The binder covers a stretch of beta strands on BamE, a subunit of the Pseudomonas beta-barrel assembly machine, together with the loops and helices beside them. The binder is an antibody Fv, numbered sequentially along each chain. Structures and binding effects here are all model predictions, and experiments might show something different.

Target: MIKQSLAFAALLATLGGCATNPENPVDYVTYRHEPLVEQVKIGMTKEQALALGGPASSEMGRTVYPGSCNNYVLNHDGKEQPYYVAFDANDRVQDKGFLTCKEMETNERTKNKL

Starting design: VH: QVQLQESGPGLVKPSETLSLTCTVSGGSVLSEGYYWGWIRQPPGKGLEWIGSIDDDREIFYNPSLKSRVTISVDTSKNQFSLKMNSMTAADTAVYYCARQRSGYDPIFRTYSASEISYWGQGTLVTVSS VL: QSALTQPPSVSGAPGQRVAISCTGSSANVELSNYVHWYQQLPRTAPKLLIYGSSNRASGVPDRFSGSQSGTSASLVITGLQPEDEADYFCQSVLRLSGHTVFGTGTKVTVL

A model of the two together, with the target as the first chain:
């Protein structure tokens, strides 16, 4: 039970943490016209990001760096994909990508140890 | 055993903010493996989930209500709270606080909210002039 | 968000069997594999009956049983008793968003 979850999480963290491009090219092509993917830019305010992407599915505080993180579920023709938008302490978009906030936090934790 | 009790006003004027608090006894709010949430039921109608907070302080909201809703926790008082802005007559309902178990989903190999094992008694909130 | 559809009402005489269906909507978001059931007596809070699709909660008589196949679930009451007259709700959680959803509710009437 937990072993399979850890293996899956470790694989995602390895792919996202080790690559210079954390977004999977297949995931980008499928979702490239989603407002969160195409229009939300680093440095935007949280208010601007919410206006473009709508309400988050959930939100949480960040633990490695100050700020917050919003979880979204993208949907293209019924095919669902997690997507996060991370904000800095000033509520500006600092990062985004095809992971959940918790997976992003794991990657930040792993990079911080190295 | 765990008990949940809602408290707050029974009458709210239109356009005002509802503020409800759930006091937890027999257990700790944000204890590992649980979600803490709010559900409402208009008289004679069905149940509507409003939102929840898990033991990692991730907050989940019903998208249709998200713009008006804030959920918060005060661990020093062993309470969690709901604020809902811009109340209208359509918001008249019995409001329940609840504790929901975190369950493992073996298909997706993740933990998520599951069944609600403890409900508060509910408090009727009427929105009227 | 996906809704769970239940029949508005079912009825039976004492001793009979009734079944309540809970079916996921045709929305693009799949529900989790687990469906839970609650009994709500008049003017009271809901009470957990069945969790994990088929497990009875503590103190629930064995005449209540649950099952699930695909995106459809069923609550069965055998040997219907007058005290079983209540509203019954199914509940699940949307897979990726983590949002809790309830069924539309079923009134069980004992004739």
């Amino acid at each position: 039970m937990i072993k399979q979850s850890l293996a899956f999480a470790a694989l995602l963290a390895t792919l996202g943490g080790c690559a210079t491009n954390p977004e999977n090219p297949v995931d980008y092509v499928t979702y490239r016209h989603e407002p969160l993917v195409e229009q939300v830019k680093i440095g935007m305010t949280k208010e601007q990001a919410l206006a473009l992407g709508g309400p988050a599915s959930s939100e949480m505080g960040r633990t490695v760096y100050p700020g917050s993180c919003n979880n979204y579920v993208l949907n293209h023709d019924g095919k669902e994909q997690p997507y996060y938008v991370a904000f800095d302490a000033n509520d500006r978009v600092q990062d985004k990508g095809f992971l959940t906030c918790k997976e992003m936090e794991t990657n930040e934790r792993t990079k911080n140890k190295l | 055993q765990v008990q949940l009790q809602e408290s707050g006003p029974g009458l709210v004027k239109p356009s005002e903010t509802l503020s409800l608090t759930c006091t937890v006894s027999g257990g700790s709010v944000l204890s590992e493996g649980y979600y803490w949430g709010w559900i409402r039921q208009p008289p004679g109608k069905g149940l509507e989930w409003i939102g929840s907070i898990d033991d990692d302080r991730e907050i989940f909201y019903n998208p249709s209500l998200k713009s008006r809703v804030t959920i918060s926790v005060d661990t020093s008082k062993n309470q969690f709270s709901l604020k809902m802005n811009s109340m209208t007559a359509a918001d008249t309902a019995v409001y329940y606080c609840a504790r929901q178990r975190s369950g493992y989903d073996p298909i997706f190999r993740t933990y998520s909210a599951s069944e609600i094992s403890y409900w508060g008694q509910g408090t009727l909130v009427t929105v009227s002039s | 968000q996906s809704a769970l559809t239940q029949p508005p009402s079912v009825s039976g005489a004492p001793g009979q069997r009734v079944a309540i269906s809970c079916t996921g909507s045709s929305a693009n978001v799949e529900l989790s594999n687990y469906v839970h059931w609650y009994q709500q007596l008049p003017r009271t809070a809901p009470k957990l009956l069945i969790y994990g699709s088929s497990n009875r909660a503590s103190g629930v008589p064995d005449r209540f049983s649950g099952s699930q196949s695909g995106t459809s679930a069923s609550l069965v009451i055998t040997g219907l008793q007058p005290e079983d007259e209540a509203d019954y709700f199914c509940q699940s959680v949307l897979r990726l968003s983590g949002h809790t959803v309830f069924g539309t509710g079923t009134k069980v009437t004992v004739l």

At the start, heavy CDR-H2 lies along the target strand that carries S57 to M60 and directs three acidic residues, D54, D56 and E58, at target K102. Light CDR-L3 meets target S57, V73 and E80. Each variant is built on and compared with the reference, the best design so far, which is initially the starting design.

Under light L96G, predicted affinity for the target goes down. The leucine rests against target V73 and E80, whereas the glycine variant has no reliable modelled placement. Glycine removes the side chain and loosens the backbone, so either lost packing or a floppier loop could be responsible.

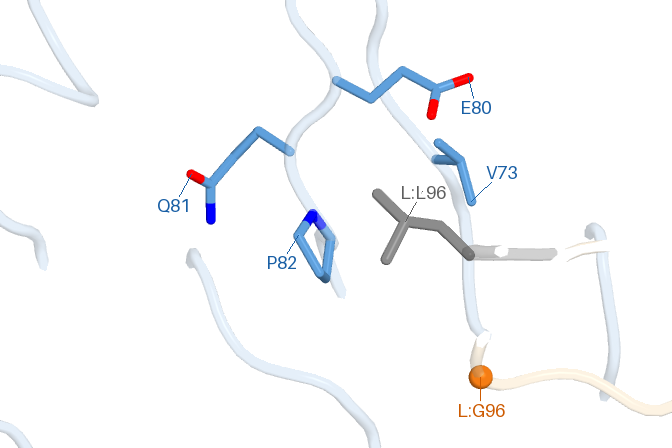
Light L96G overlaid on the reference pose, with the old side chain gray, the new residue orange and target V73, E80, Q81 and P82 blue. In every panel, a dashed line is a polar contact in that particular model; a bond that most other predictions lack is treated as absent in the text.

As a result of light H99S, computed affinity is lost. The histidine lies against target S57 and hydrogen-bonds to its backbone. With serine, the model finds no dependable binding arrangement. Serine can form hydrogen bonds too, but it is probably too short to replace the ring.

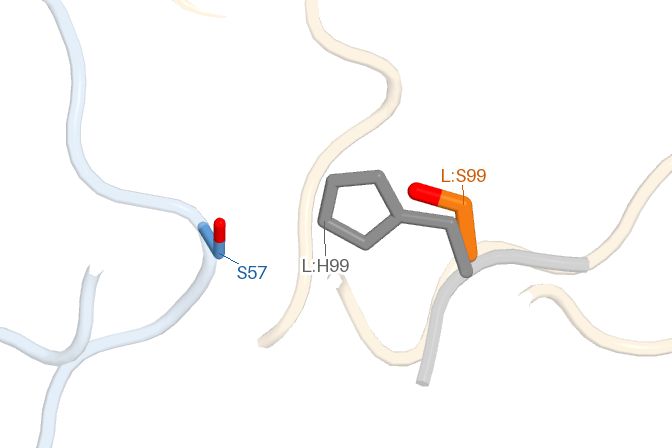
Light H99S overlaid on the reference pose, beside target S57.

Heavy F60Q with heavy R109L versus the reference: the predicted advantage goes to the reference. Heavy F60 sits against target S58, while heavy R109, in CDR-H3, only grazes target F8. The variant's placement is uncertain. Losing the aromatic face over the strand is a plausible cost, but the two mutations cannot be separated.

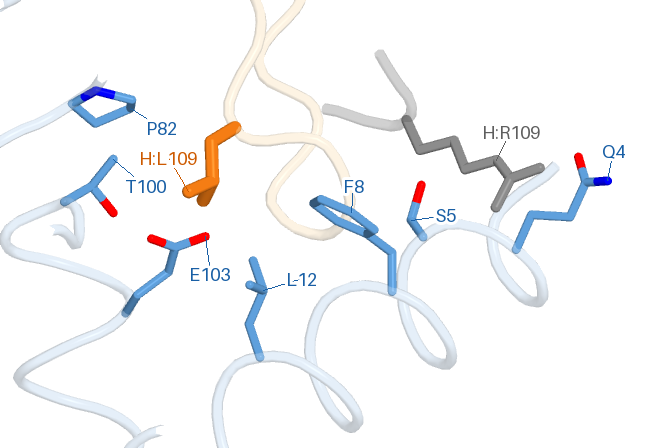
Heavy R109L overlaid on the reference pose, with target residues including F8, P82 and E103.

Consider heavy I59H with light L96F. The pair leaves predicted binding about the same. Heavy position 59 keeps its backbone-to-backbone hydrogen bond with target E59. The phenylalanine retains the leucine's contacts with target V73 and E80 and also reaches P82. Both mutations may be neutral here, or they may offset each other, and neither is kept.

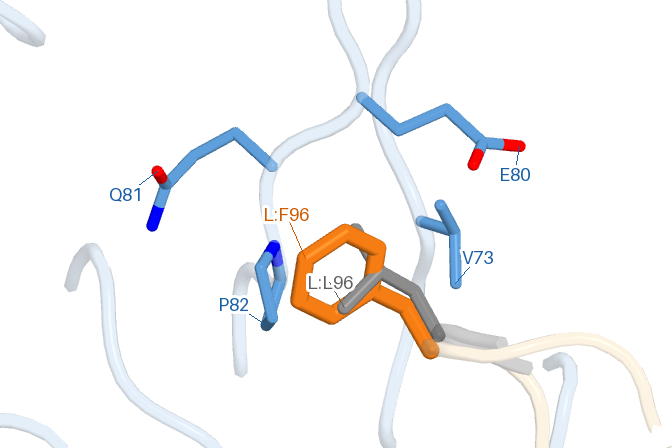
Light L96F beside target V73, E80, Q81 and P82.

Given heavy R57K and heavy E58F, the variant is expected to fall short of the reference in binding. Heavy R57 only brushes target E59 and M60. Heavy E58 does much more, hydrogen-bonding to target S58 and N71, leaning on S58 and M60, and forming a salt bridge with K102. No trustworthy complex emerges for the variant. Phenylalanine can make none of those polar bonds, so it is the likelier cause, although it is not tested alone.

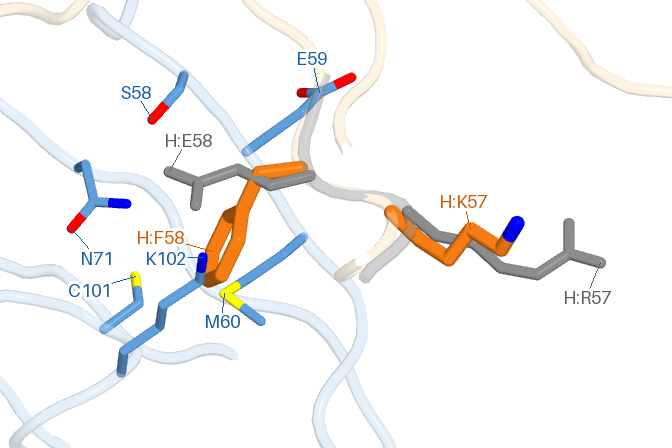
Heavy R57K and E58F overlaid on the reference pose, with target S58, E59, M60, N71 and K102.

Under light S97W, modelled affinity goes down. The serine makes only glancing contact with target S57 and V73, and the tryptophan variant cannot be placed with confidence. A large indole may not fit where CDR-L3 approaches the strands.

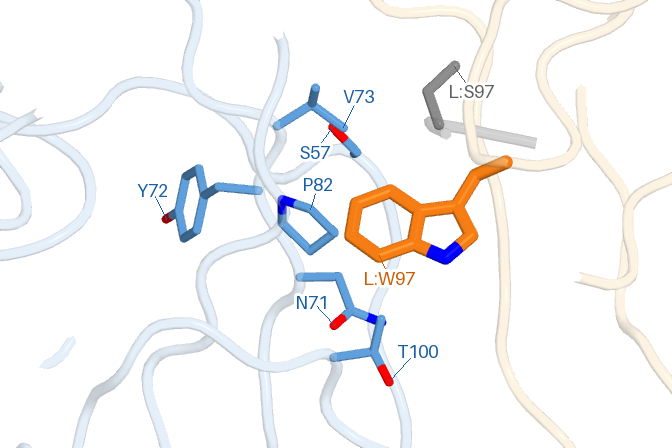
Light S97W overlaid on the reference pose, near target S57, N71, V73 and P82.

With light S97G, predicted affinity is lost. The faint contacts with target S57 and V73 seem too small to explain this, yet the binding arrangement again becomes uncertain. Since both a larger and a smaller residue fare worse, the serine may help hold the loop in shape.

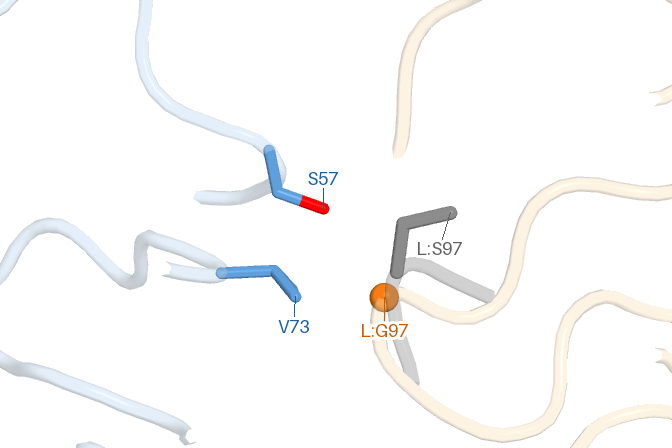
Light S97G overlaid on the reference pose, near target S57 and V73.

Heavy I59Y versus the reference: the variant has the advantage in predicted binding. Isoleucine and tyrosine make the same backbone hydrogen bond with target E59, so the contacts do not explain the gain. This variant becomes the reference.

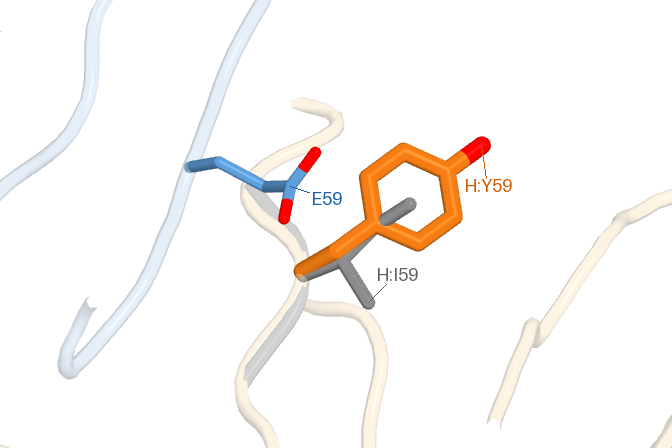
Heavy I59Y beside target E59.

Consider heavy D56S with light L96F. Together they help predicted binding. The aspartate's packing and salt bridge with target K102 give way to a serine hydrogen bond, while heavy D54 and E58 still supply negative charge. The phenylalanine adds target P82 to the contacts with V73 and E80. The binder also shifts, bringing heavy R109 against target P82 and E103, with a salt bridge to the latter. This variant alone cannot divide the credit, and both mutations pass into the new reference.

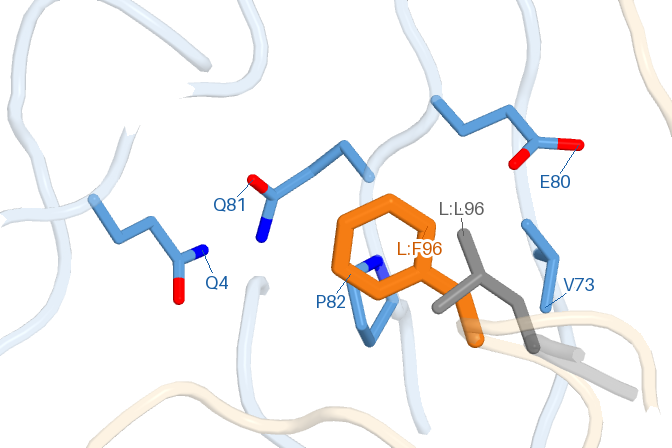
Light L96F with target Q4, V73, E80, Q81 and P82.

Given light H99D, the variant is expected to bind far less well than the reference. The histidine's packing and hydrogen bond at target S57 have no reliably modelled replacement. Aspartate lacks the ring and cannot normally donate a hydrogen bond. Its charge may also be unwelcome against the backbone.

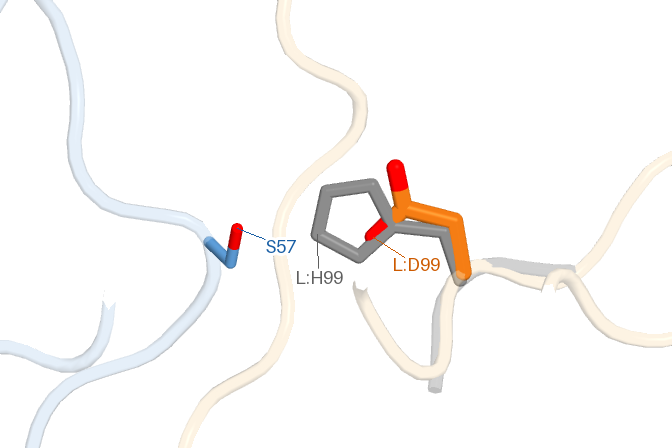
Light H99D overlaid on the reference pose, beside target S57.

Under light F96L, computed affinity goes down. The restored leucine still touches target V73 and E80 but no longer reaches P82. The binder shifts, and heavy R109 loses its contacts with target P82 and E103, salt bridge included. This reversal isolates the phenylalanine as useful in the current background, probably because its ring supports an orientation that lets CDR-H3 engage. The separate contribution of heavy D56S remains unknown.

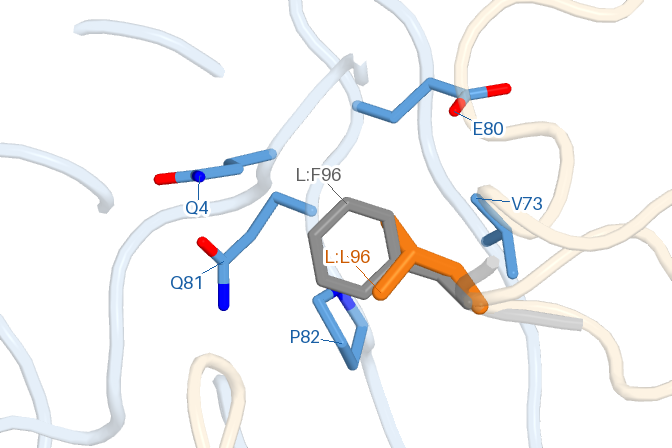
Light F96L with target Q4, V73, E80, Q81 and P82.

As a result of light R95S, predicted affinity is gained. Neither the arginine nor the serine touches the target consistently, so direct contacts offer no explanation. The binder does shift, and light F96 now rests on target V73 and E80 without P82. Removing a long, charged side chain may let CDR-L3 settle differently. This variant becomes the reference.

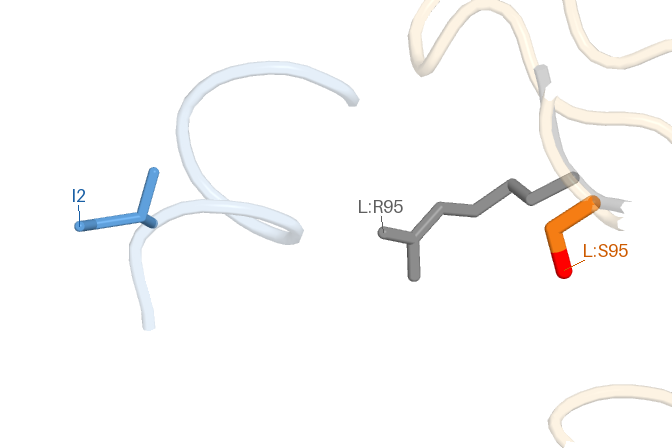
Light R95S with target I2.

Light H99N versus the reference: the reference has a large advantage in predicted binding. The variant has no credible placement to show whether anything replaces the histidine at target S57. Asparagine is neutral and can donate a hydrogen bond, so those properties appear insufficient. Taken with serine and aspartate, it suggests that the ring's shape and reach matter.

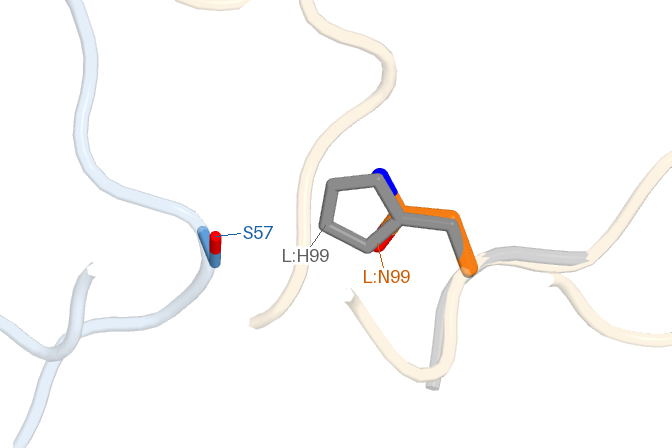
Light H99N overlaid on the reference pose, beside target S57.

Consider heavy Y59K with heavy R109F. The pair greatly hurts predicted binding. The lysine preserves the backbone bond to target E59. The phenylalanine lies against target E103, but the arginine's salt bridge there and its contact with P82 are gone. As the binder shifts, heavy S56 loses its hydrogen bond to target K102 and light F96 regains P82. The lost polar bonds are a plausible cause, though giving up the tyrosine may also contribute.

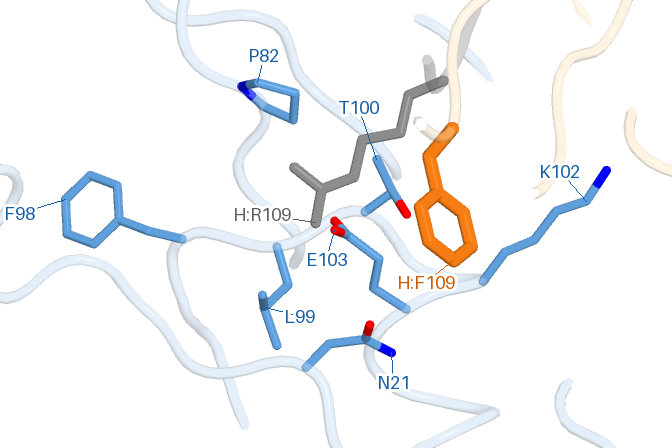
Heavy R109F among target residues including P82, K102 and E103.

Given heavy D54Q and heavy F108V, expected binding falls far short of the reference. Heavy D54 forms a salt bridge with target K102, and heavy F108 rests on target A7 in a helix. The variant's position on the target is unresolved. Glutamine removes a charge and valine shrinks a hydrophobic contact, so either or both could account for the drop.

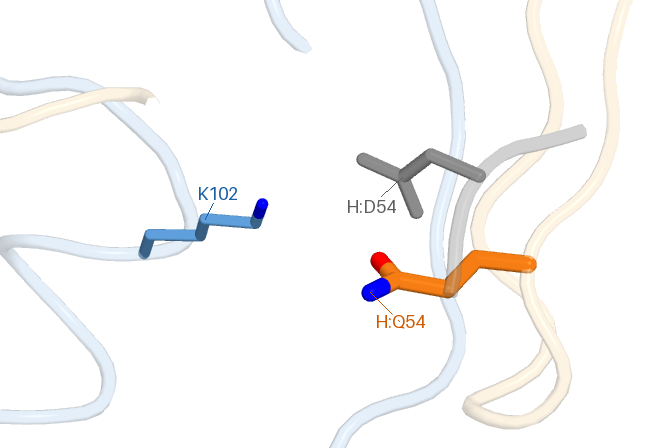
Heavy D54Q overlaid on the reference pose, beside target K102.

The best design overall carries heavy D56S and I59Y with light R95S and L96F. It is predicted to bind far better than the starting design, and its modelled interface is moderately confident.

Final design: VH: QVQLQESGPGLVKPSETLSLTCTVSGGSVLSEGYYWGWIRQPPGKGLEWIGSIDDSREYFYNPSLKSRVTISVDTSKNQFSLKMNSMTAADTAVYYCARQRSGYDPIFRTYSASEISYWGQGTLVTVSS VL: QSALTQPPSVSGAPGQRVAISCTGSSANVELSNYVHWYQQLPRTAPKLLIYGSSNRASGVPDRFSGSQSGTSASLVITGLQPEDEADYFCQSVLSFSGHTVFGTGTKVTVL

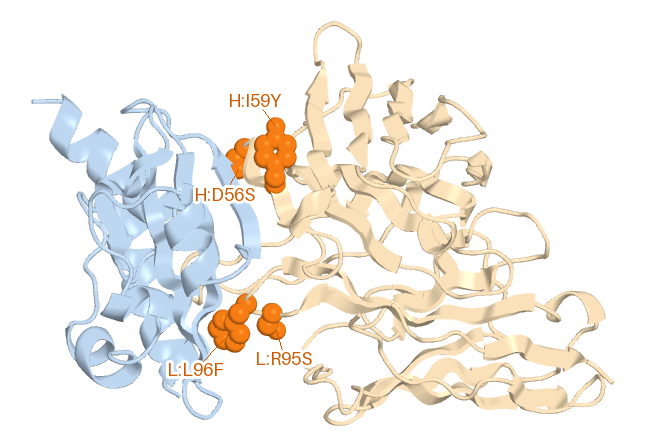
The whole final complex, with the target pale blue, the binder pale orange and the side chains that differ from the start as orange spheres.

Along the target strand, the predictions favor a backbone pairing with E59 from heavy position 59, preferably tyrosine, and a histidine at light 99 against S57. They favor acidic heavy D54 and E58 around target K102, with serine sufficient at heavy 56. Aromatic side chains suit light 96 over target V73 and E80, heavy 60 over S58 and heavy 108 over A7, while arginine at heavy 109 complements target E103. Support for heavy 54, 58, 60, 108 and 109 comes only from contacts and paired mutations, so it is less certain.

In CDR-L3, the predictions also favor serine at light 95 and 97, despite little or no target contact. They argue against glycine at light 96 or 97, tryptophan at light 97, small polar substitutes for light H99, and removing the heavy D54, E58 and R109 charges that pair with target K102 and E103.